A binder that lies across β-strands has two chemical tasks: to cover exposed hydrophobic side chains, and to supply partners for the polar and charged groups among them, which lose water as the surfaces meet. The site considered here, on an immunoglobulin domain-containing protein from Oryzias, poses both.

The target sequence is: KTTFFWLLTFINGDRDSLIDAQTNSYLTSEGEDITVVCLFSSPGSRRLFCKETCEGENILIETDRDEDKSGRYSIKYKKLDIGSSLLYVTITKLKQSDSGLYRCGIHEELGPDLEEIFEIIVTEGEFVP

The starting design, a helical minibinder of 78 residues, is: MSEEEIRALEASPQFRPLRKKVRRLLAFLRRKFGDDREKIRRELEDIAMEILYMSFGIRSPDDLRRIARRLVAEVMAQ

Here is the predicted structure of the unmutated complex.
Amino acid sequence: KTTFFWLLTFINGDRDSLIDAQTNSYLTSEGEDITVVCLFSSPGSRRLFCKETCEGENILIETDRDEDKSGRYSIKYKKLDIGSSLLYVTITKLKQSDSGLYRCGIHEELGPDLEEIFEIIVTEGEFVP
Amino acid sequence: MSEEEIRALEASPQFRPLRKKVRRLLAFLRRKFGDDREKIRRELEDIAMEILYMSFGIRSPDDLRRIARRLVAEVMAQ
Repeated sequence: KTTFFWLLTFINGDRDSLIDAQTNSYLTSEGEDITVVCLFSSPGSRRLFCKETCEGENILIETDRDEDKSGRYSIKYKKLDIGSSLLYVTITKLKQSDSGLYRCGIHEELGPDLEEIFEIIVTEGEFVP
Repeated sequence: MSEEEIRALEASPQFRPLRKKVRRLLAFLRRKFGDDREKIRRELEDIAMEILYMSFGIRSPDDLRRIARRLVAEVMAQ
């Protein structure tokens, strides 16, 4: 058993497990826009932006286009020359109900689907200076 | 942006995820370009400037360059 595994489980205690230890959290304010960048080791032809899980109604955007928009949600995909890729995911006019876990992902035609998990925390922002 | 504003940004919790991603990008760039330290630095700076533009809303080219160069220098010194 590796020291790396124990460090991850130690940080989170028992409820928020391995995912929370590796998950970036983005603190933002109601009414703001947020754009999160997701980094993948390979390119992919299908791009996903999901709330919690990438199933059913939880899929906010699923597309084979480099850019797409659905309501307050949008994505922009960029393949890097080094063979990795960036997926920018945006939510505009954030509401407190937008708080939660999100997934950004790409599918490879002949490989595993790649996903990155992050958390958005939306606070009341009217008193920010 | 003033120097004080840039230091505040760099110390902010929002900047930590950016540092992590730049570290991951450095690993990818080293795989591609090996020991070509100057090419790695320039590529990493270009990508960092784009992320700053897209995710942090910074629009001044001089500010983008200043922040990206400091971030990349920090990451590559580790």

All structures and effects on binding described here come from computation, not from experiment.

On the target, Val37, Leu39, Leu80 and Leu86 form a hydrophobic surface on the strands, and Ile82 extends it into a loop. The site also presents Asn24, Tyr26, Tyr88 and the charges of Lys76, Lys78, Asp81 and Glu116. The binder meets it with helices 2 and 3. Each mutant is compared with the working design, the best sequence so far, which at first is the starting design.

The first mutant is R24Y/M54Q. Binder Arg24 lies against target Leu39, hydrogen-bonds to its backbone and forms a salt bridge with Glu116, while binder Met54 rests on target Tyr88. The pair ranks lower. The new tyrosine still touches Leu39 but makes neither polar interaction, and the glutamine contacts Lys76 and Tyr88. Losing the charge pair is a plausible cost, though either substitution could be responsible.

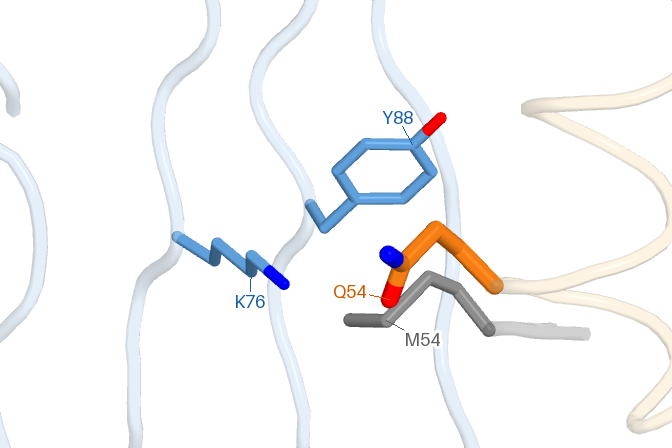
M54Q beside target Lys76 and Tyr88, with the old side chain gray, the new one orange and target residues blue. The close-ups each come from a single predicted structure, whose polar contacts are dashed; only those that persist from model to model count as bonds in the text.

I47V removes one carbon from an isoleucine of helix 3 that sits against target Leu80. This is expected to hurt binding. Valine touches both Leu80 and Leu86, contacts around target Ile82 rearrange, and binder Arg24 loses its packing with target Leu39. Perhaps the helices must settle differently around the shorter side chain.

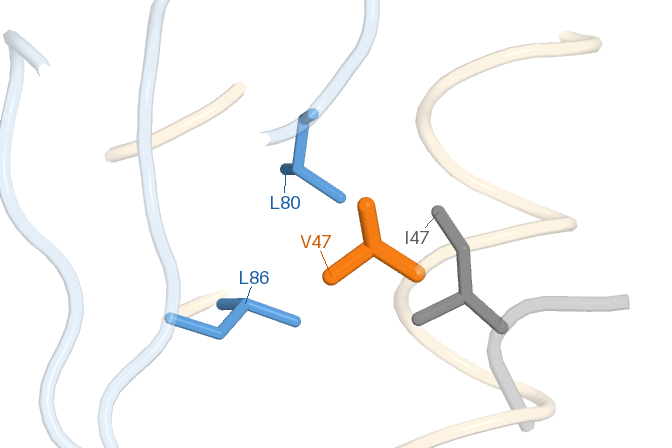
I47V with target Leu80 and Leu86.

E50Y/M54F puts aromatic rings at two positions that contact target Tyr88. Binder Glu50 also hydrogen-bonds to that tyrosine and forms a salt bridge with target Lys78. The mutant comes out far behind in the prediction. The model cannot place it reliably, so there are no new contacts to read. Crowding and the lost charge are both possible causes.

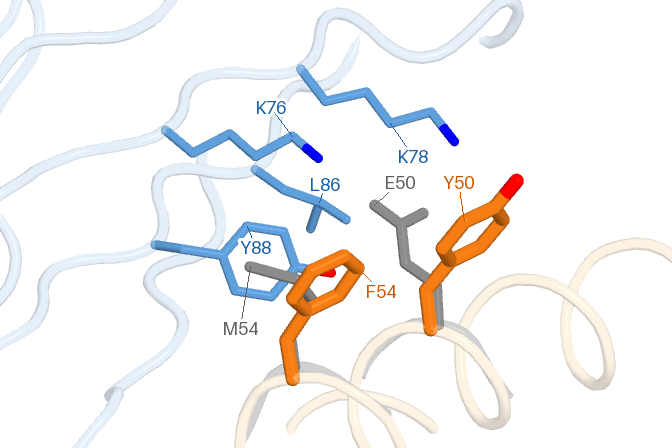
E50Y/M54F laid onto the earlier design's pose, with target Lys76, Lys78, Leu86 and Tyr88.

M54V changes only the methionine that lies on target Tyr88. The modelled interface deteriorates sharply. Valine still touches the ring, so the contacts alone do not explain the loss. Methionine is long and flexible, and it may cover an aromatic face in a way that short, β-branched valine cannot. Valine is also a poorer helix former.

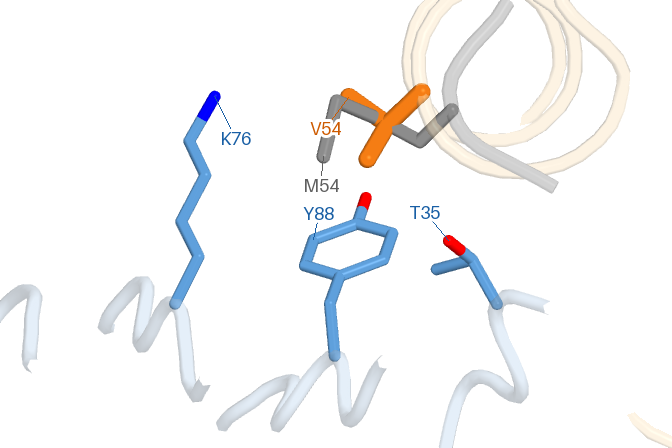
M54V among target Thr35, Lys76 and Tyr88.

In L25I/I51W, the residues replaced are Leu25, which contacts target Leu39, and Ile51, which contacts target Val37. By the model, this mutant is much less likely to bind. Ile25 only grazes Leu39, while Trp51 spreads over target Tyr26, Thr35, Val36 and Val37 and hydrogen-bonds to the Thr35 backbone. The binder shifts, and its Arg24 loses the hydrogen bond to target Leu39. The bulky indole may gain its contacts at the expense of the overall fit.

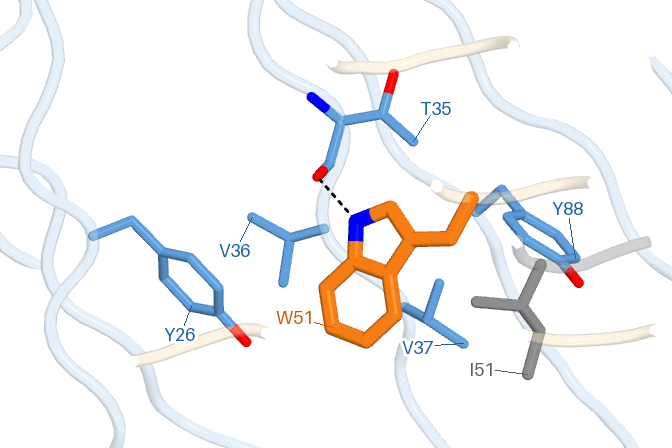
I51W with target Tyr26, Thr35, Val36, Val37 and Tyr88.

Q14K/L25V alters Gln14, which has no lasting contact with the target, and again the leucine against target Leu39. It ranks far lower. Lys14 finds no partner, Val25 still reaches Leu39, and binder Glu50 loses its hydrogen bond to target Tyr88. Both mutants with a β-branched residue at position 25 fare badly, which suggests that leucine's shape matters, although neither isolates it.

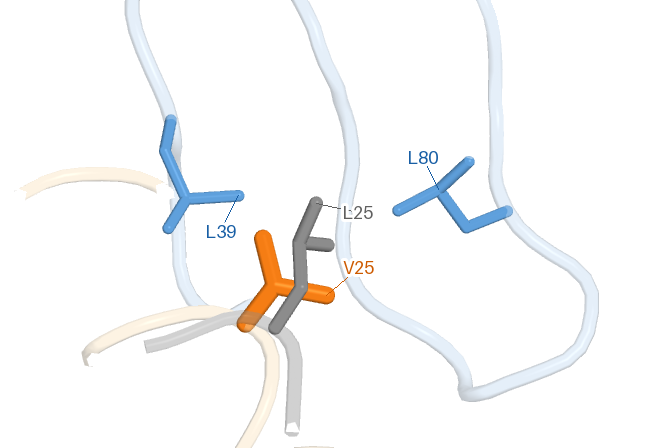
L25V near target Leu39 and Leu80.

K32I/I47S replaces a lysine lying along target Ile82 and the isoleucine on target Leu80. The prediction puts it far behind. Ile32 keeps the Ile82 contact, but Ser47 scarcely reaches Leu80, and the binder loses a contact with target Ser84 and the hydrogen bond to Tyr88. Given the result of I47V, poor coverage of Leu80 by a small polar residue is the likelier cause.

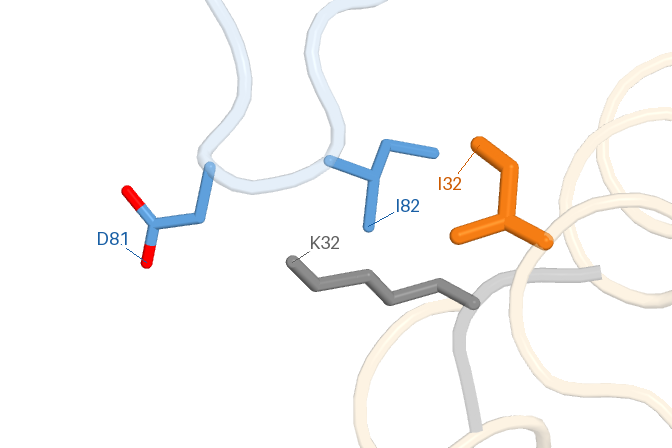
K32I beside target Asp81 and Ile82.

F33Y adds a hydroxyl to a ring on helix 2 that rests against target Ile82. The modelled interface improves, and the mutant becomes the working design. Tyr33 touches the same residue, while binder Glu50 loses its hydrogen bond to target Tyr88, so the contacts do not account for the gain. Tyrosine may suit a partly exposed position by keeping the ring contact and offering its hydroxyl to water.

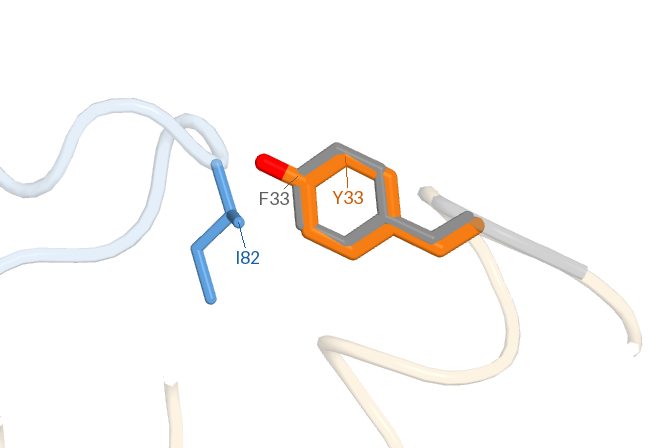
F33Y against target Ile82.

Next comes F28W/I51L. Binder Phe28 covers target Leu39, Ser41 and Ser84, and binder Ile51 meets target Val37. The mutant comes out ahead in the prediction, and both substitutions are carried forward. Trp28 keeps the old contacts and adds target Phe40, while Leu51 adds target Tyr88. In the shifted pose, binder Glu50 regains its hydrogen bond and binder Arg24 loses its own. The broader ring plausibly covers more of the strand, but the two contributions cannot be separated here.

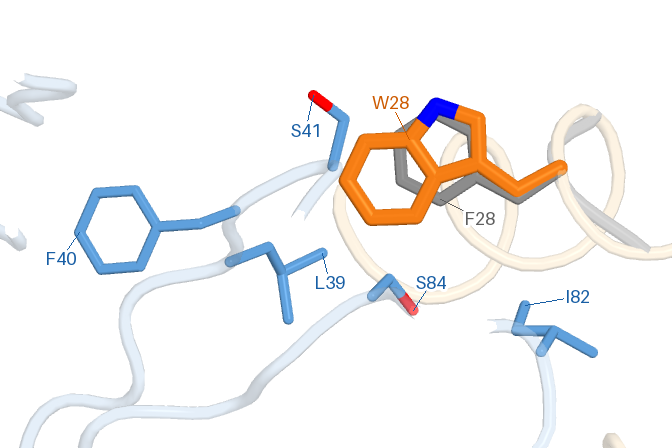
F28W, with the old binder laid onto the new pose, among target Leu39, Phe40, Ser41, Ile82 and Ser84.

R16P/L29Y changes Arg16, which makes no persistent target contact, and Leu29, which touches target Ile82. The two designs rank about level, so the working design stays. The pose moves, but Pro16 remains unengaged and Tyr29 takes over the Ile82 contact. Position 29 seems to have room for a ring, and proline, usually disruptive in a helix, brings no evident net penalty.

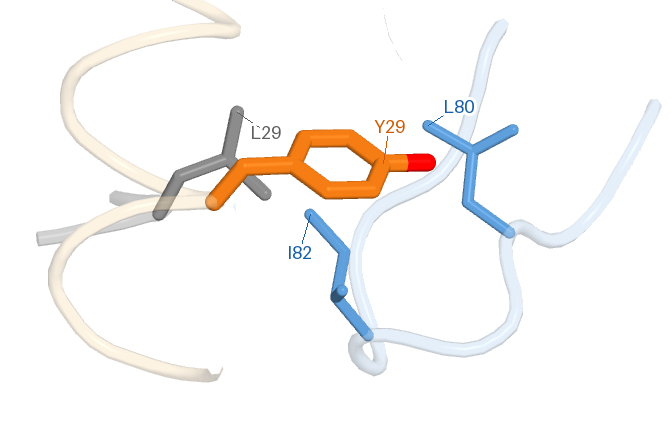
L29Y with target Leu80 and Ile82.

I47M offers target Leu80 an unbranched side chain in place of isoleucine. Predicted binding is essentially unchanged, and the substitution is not kept. The binder shifts, with Met47 lightly brushing target Leu80 and Ile82. Methionine has about the same hydrophobic volume as isoleucine, which may be why it is tolerated where valine is not.

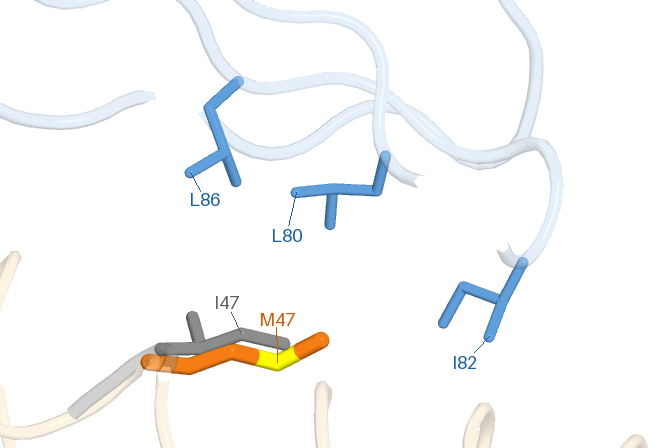
I47M near target Leu80, Ile82 and Leu86.

E50S removes the carboxylate that pairs with target Lys78 and hydrogen-bonds to Tyr88. It is expected to hurt binding severely. Serine makes only glancing contact with Tyr88 and none with Lys78, the pose changes, and binder Lys20 loses its hydrogen bond to target Asn24. As a single substitution, this is good evidence that the glutamate matters, probably by anchoring helix 3.

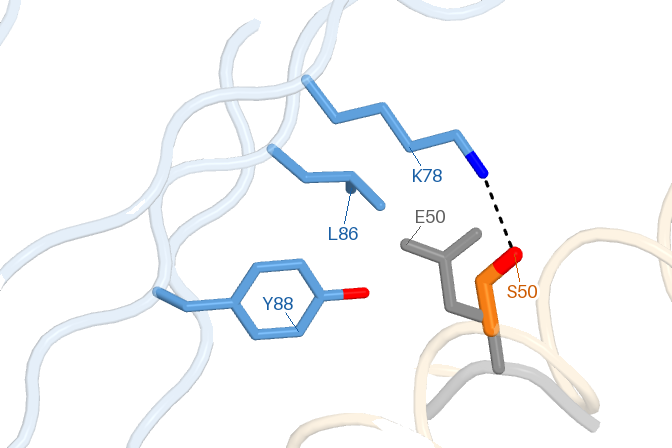
E50S with target Lys78, Leu86 and Tyr88.

P17S/R24K acts on helix 2, where Pro17 lies against target Asn24 and Tyr26, and Arg24 against target Leu39. The mutant ranks lower. Ser17 gains a hydrogen bond to Asn24 but leaves Tyr26, binder Lys20 loses its bond to Asn24, and the new lysine holds no steady contact. One new hydrogen bond apparently does not repay these losses.

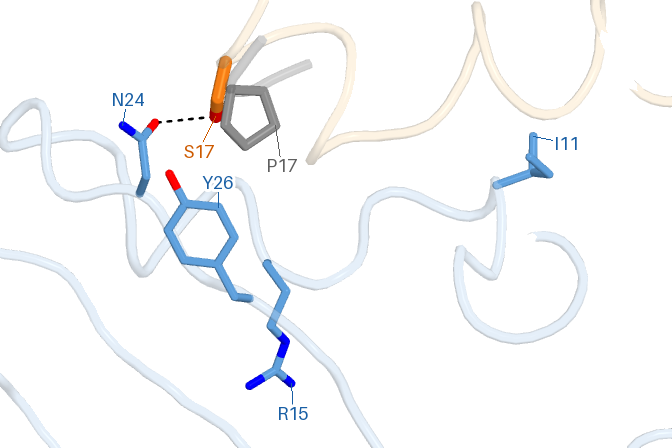
P17S among target Ile11, Arg15, Asn24 and Tyr26.

Q14V/I47F replaces the unengaged Gln14 and the isoleucine covering target Leu80. The model makes binding far less likely. Val14 just skims target Leu27, and Phe47 contacts target Leu39 and Leu86 instead of Leu80. Binder Glu50 and Leu51 lose their packing with target Lys78 and Tyr88, respectively. The ring is probably too large for position 47 and disturbs its neighbours on the helix.

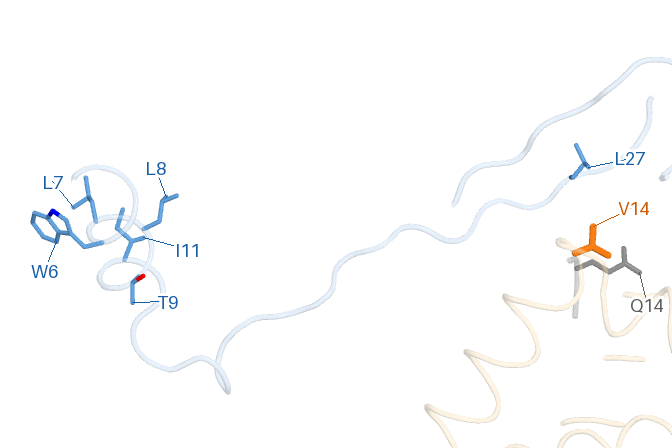
Q14V with target Trp6, Leu7, Leu8, Thr9, Ile11 and Leu27.

L29I swaps a leucine on target Ile82 for its isomer. The prediction hardly moves, and leucine is retained. Isoleucine makes the same contact. Together with the tyrosine mutant, this suggests that position 29, facing a loop, is fairly indifferent to side-chain shape.

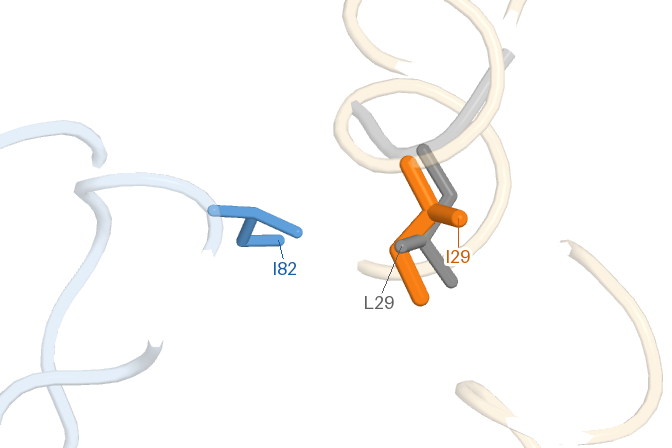
L29I against target Ile82.

P17I/L51I replaces the proline against target Asn24 and Tyr26, and restores isoleucine where leucine touches target Val37 and Tyr88. It ranks higher and becomes the working design. Both new residues keep their predecessors' partners, so the contacts offer no explanation. Ile17 may cover Tyr26 more fully or regularize the helix through its backbone NH, though position 51 could also contribute.

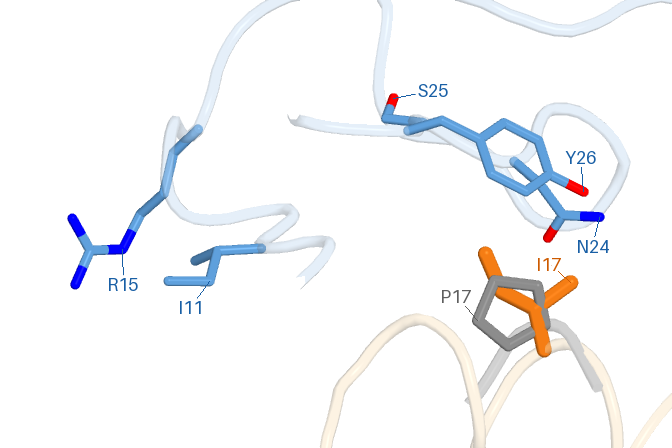
P17I among target Ile11, Arg15, Asn24, Ser25 and Tyr26.

Q14N/E50D shortens two side chains by one methylene each: Gln14, which has no regular partner, and Glu50, which engages target Lys78 and Tyr88. The mutant roughly ties in the prediction and is not adopted. Asp50 preserves the salt bridge and the hydrogen bond, while Asn14 touches target Tyr26 and bonds to the Leu27 backbone. The carboxylate appears to matter more than chain length, although gains at position 14 could mask a cost.

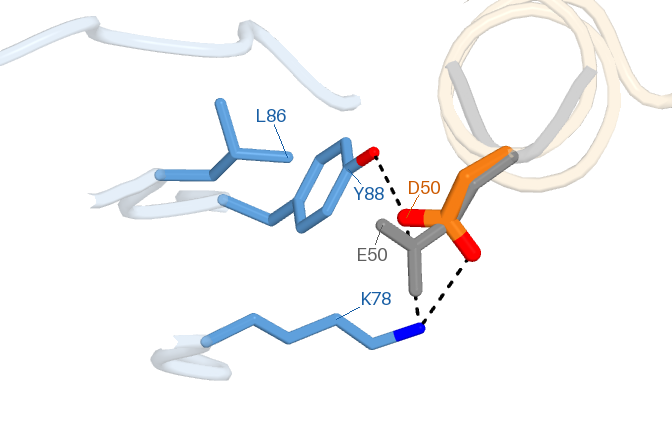
E50D with target Lys78, Leu86 and Tyr88.

I17H/W28I exchanges the isoleucine on target Asn24 and Tyr26, and the tryptophan spanning target Leu39, Phe40, Ser41 and Ser84. The modelled interface deteriorates. His17 keeps both contacts and adds hydrogen bonds to Asn24 and the backbone of target Ser25, but Ile28 only brushes target Ile82 and Ser84. Binder Lys21 also loses its hold on target Tyr26 and Leu39. Removal of the broad ring is the more probable cause.

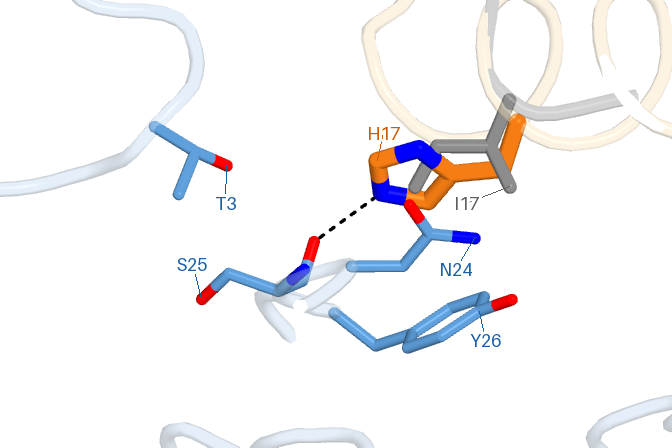
I17H beside target Thr3, Asn24, Ser25 and Tyr26.

K32Y/E43S replaces the lysine along target Ile82 and a glutamate on helix 3 that sits near the like charge of target Asp81. The pair is expected neither to help nor to hurt, and the working design stands. Tyr32 keeps the Ile82 contact, and Ser43 has no stable partner. The repulsion may be weak to begin with, as is common for charges screened by water.

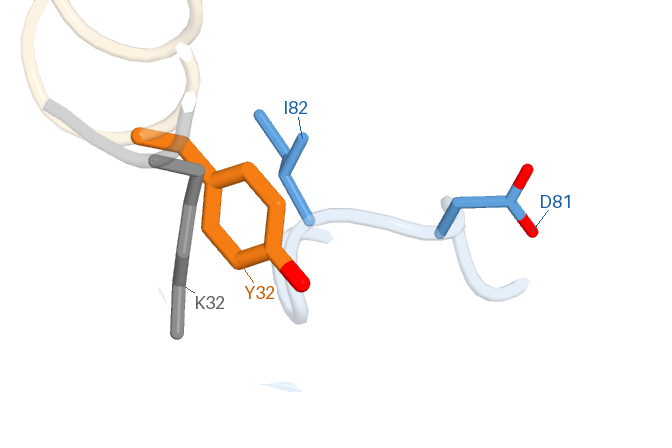
K32Y with target Asp81 and Ile82.

The best design overall is therefore the one reached with P17I/L51I. It differs from the start by P17I/F28W/F33Y, since position 51 is isoleucine again. It ranks far above the starting design, and its interface is predicted with confidence.

Its sequence is: MSEEEIRALEASPQFRILRKKVRRLLAWLRRKYGDDREKIRRELEDIAMEILYMSFGIRSPDDLRRIARRLVAEVMAQ

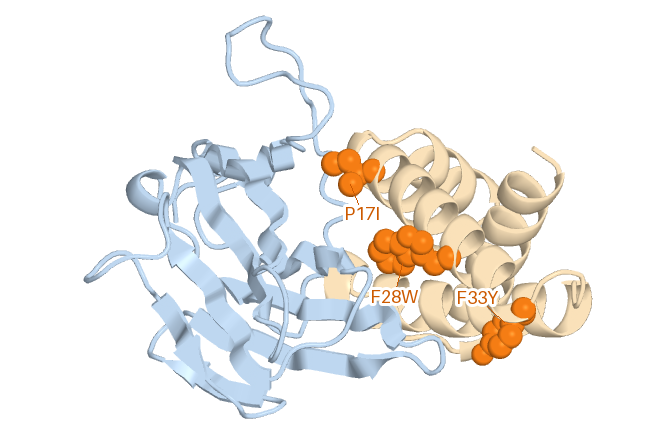
The whole final complex, with the target pale blue, the binder pale orange and side chains that differ from the start as orange spheres.

On binder helix 2, the predictions favor broad hydrophobic coverage: isoleucine at 17 against target Asn24 and Tyr26, leucine at 25 against Leu39, and a large aromatic, preferably tryptophan, at 28 across Leu39 to Ser41. Arginine at 24 also seems worth keeping against Leu39. These preferences all rest on paired substitutions, whereas tyrosine at 33, against target Ile82, is favored on its own. Positions 29 and 32 meet the same loop and tolerate several sizeable side chains. Binder Lys20 and Lys21, never varied, supply partners for target Asn24 and Glu116.

On helix 3, the predictions favor a medium-sized hydrophobic residue at 47 for target Leu80, a carboxylate at 50 for Lys78 and Tyr88, isoleucine or leucine at 51 for Val37, and methionine at 54 for Tyr88. They argue against removing the acid at 50, shrinking 47 or placing valine at 54 and, less certainly, against β-branching at 25 and aromatic rings at those four positions of helix 3.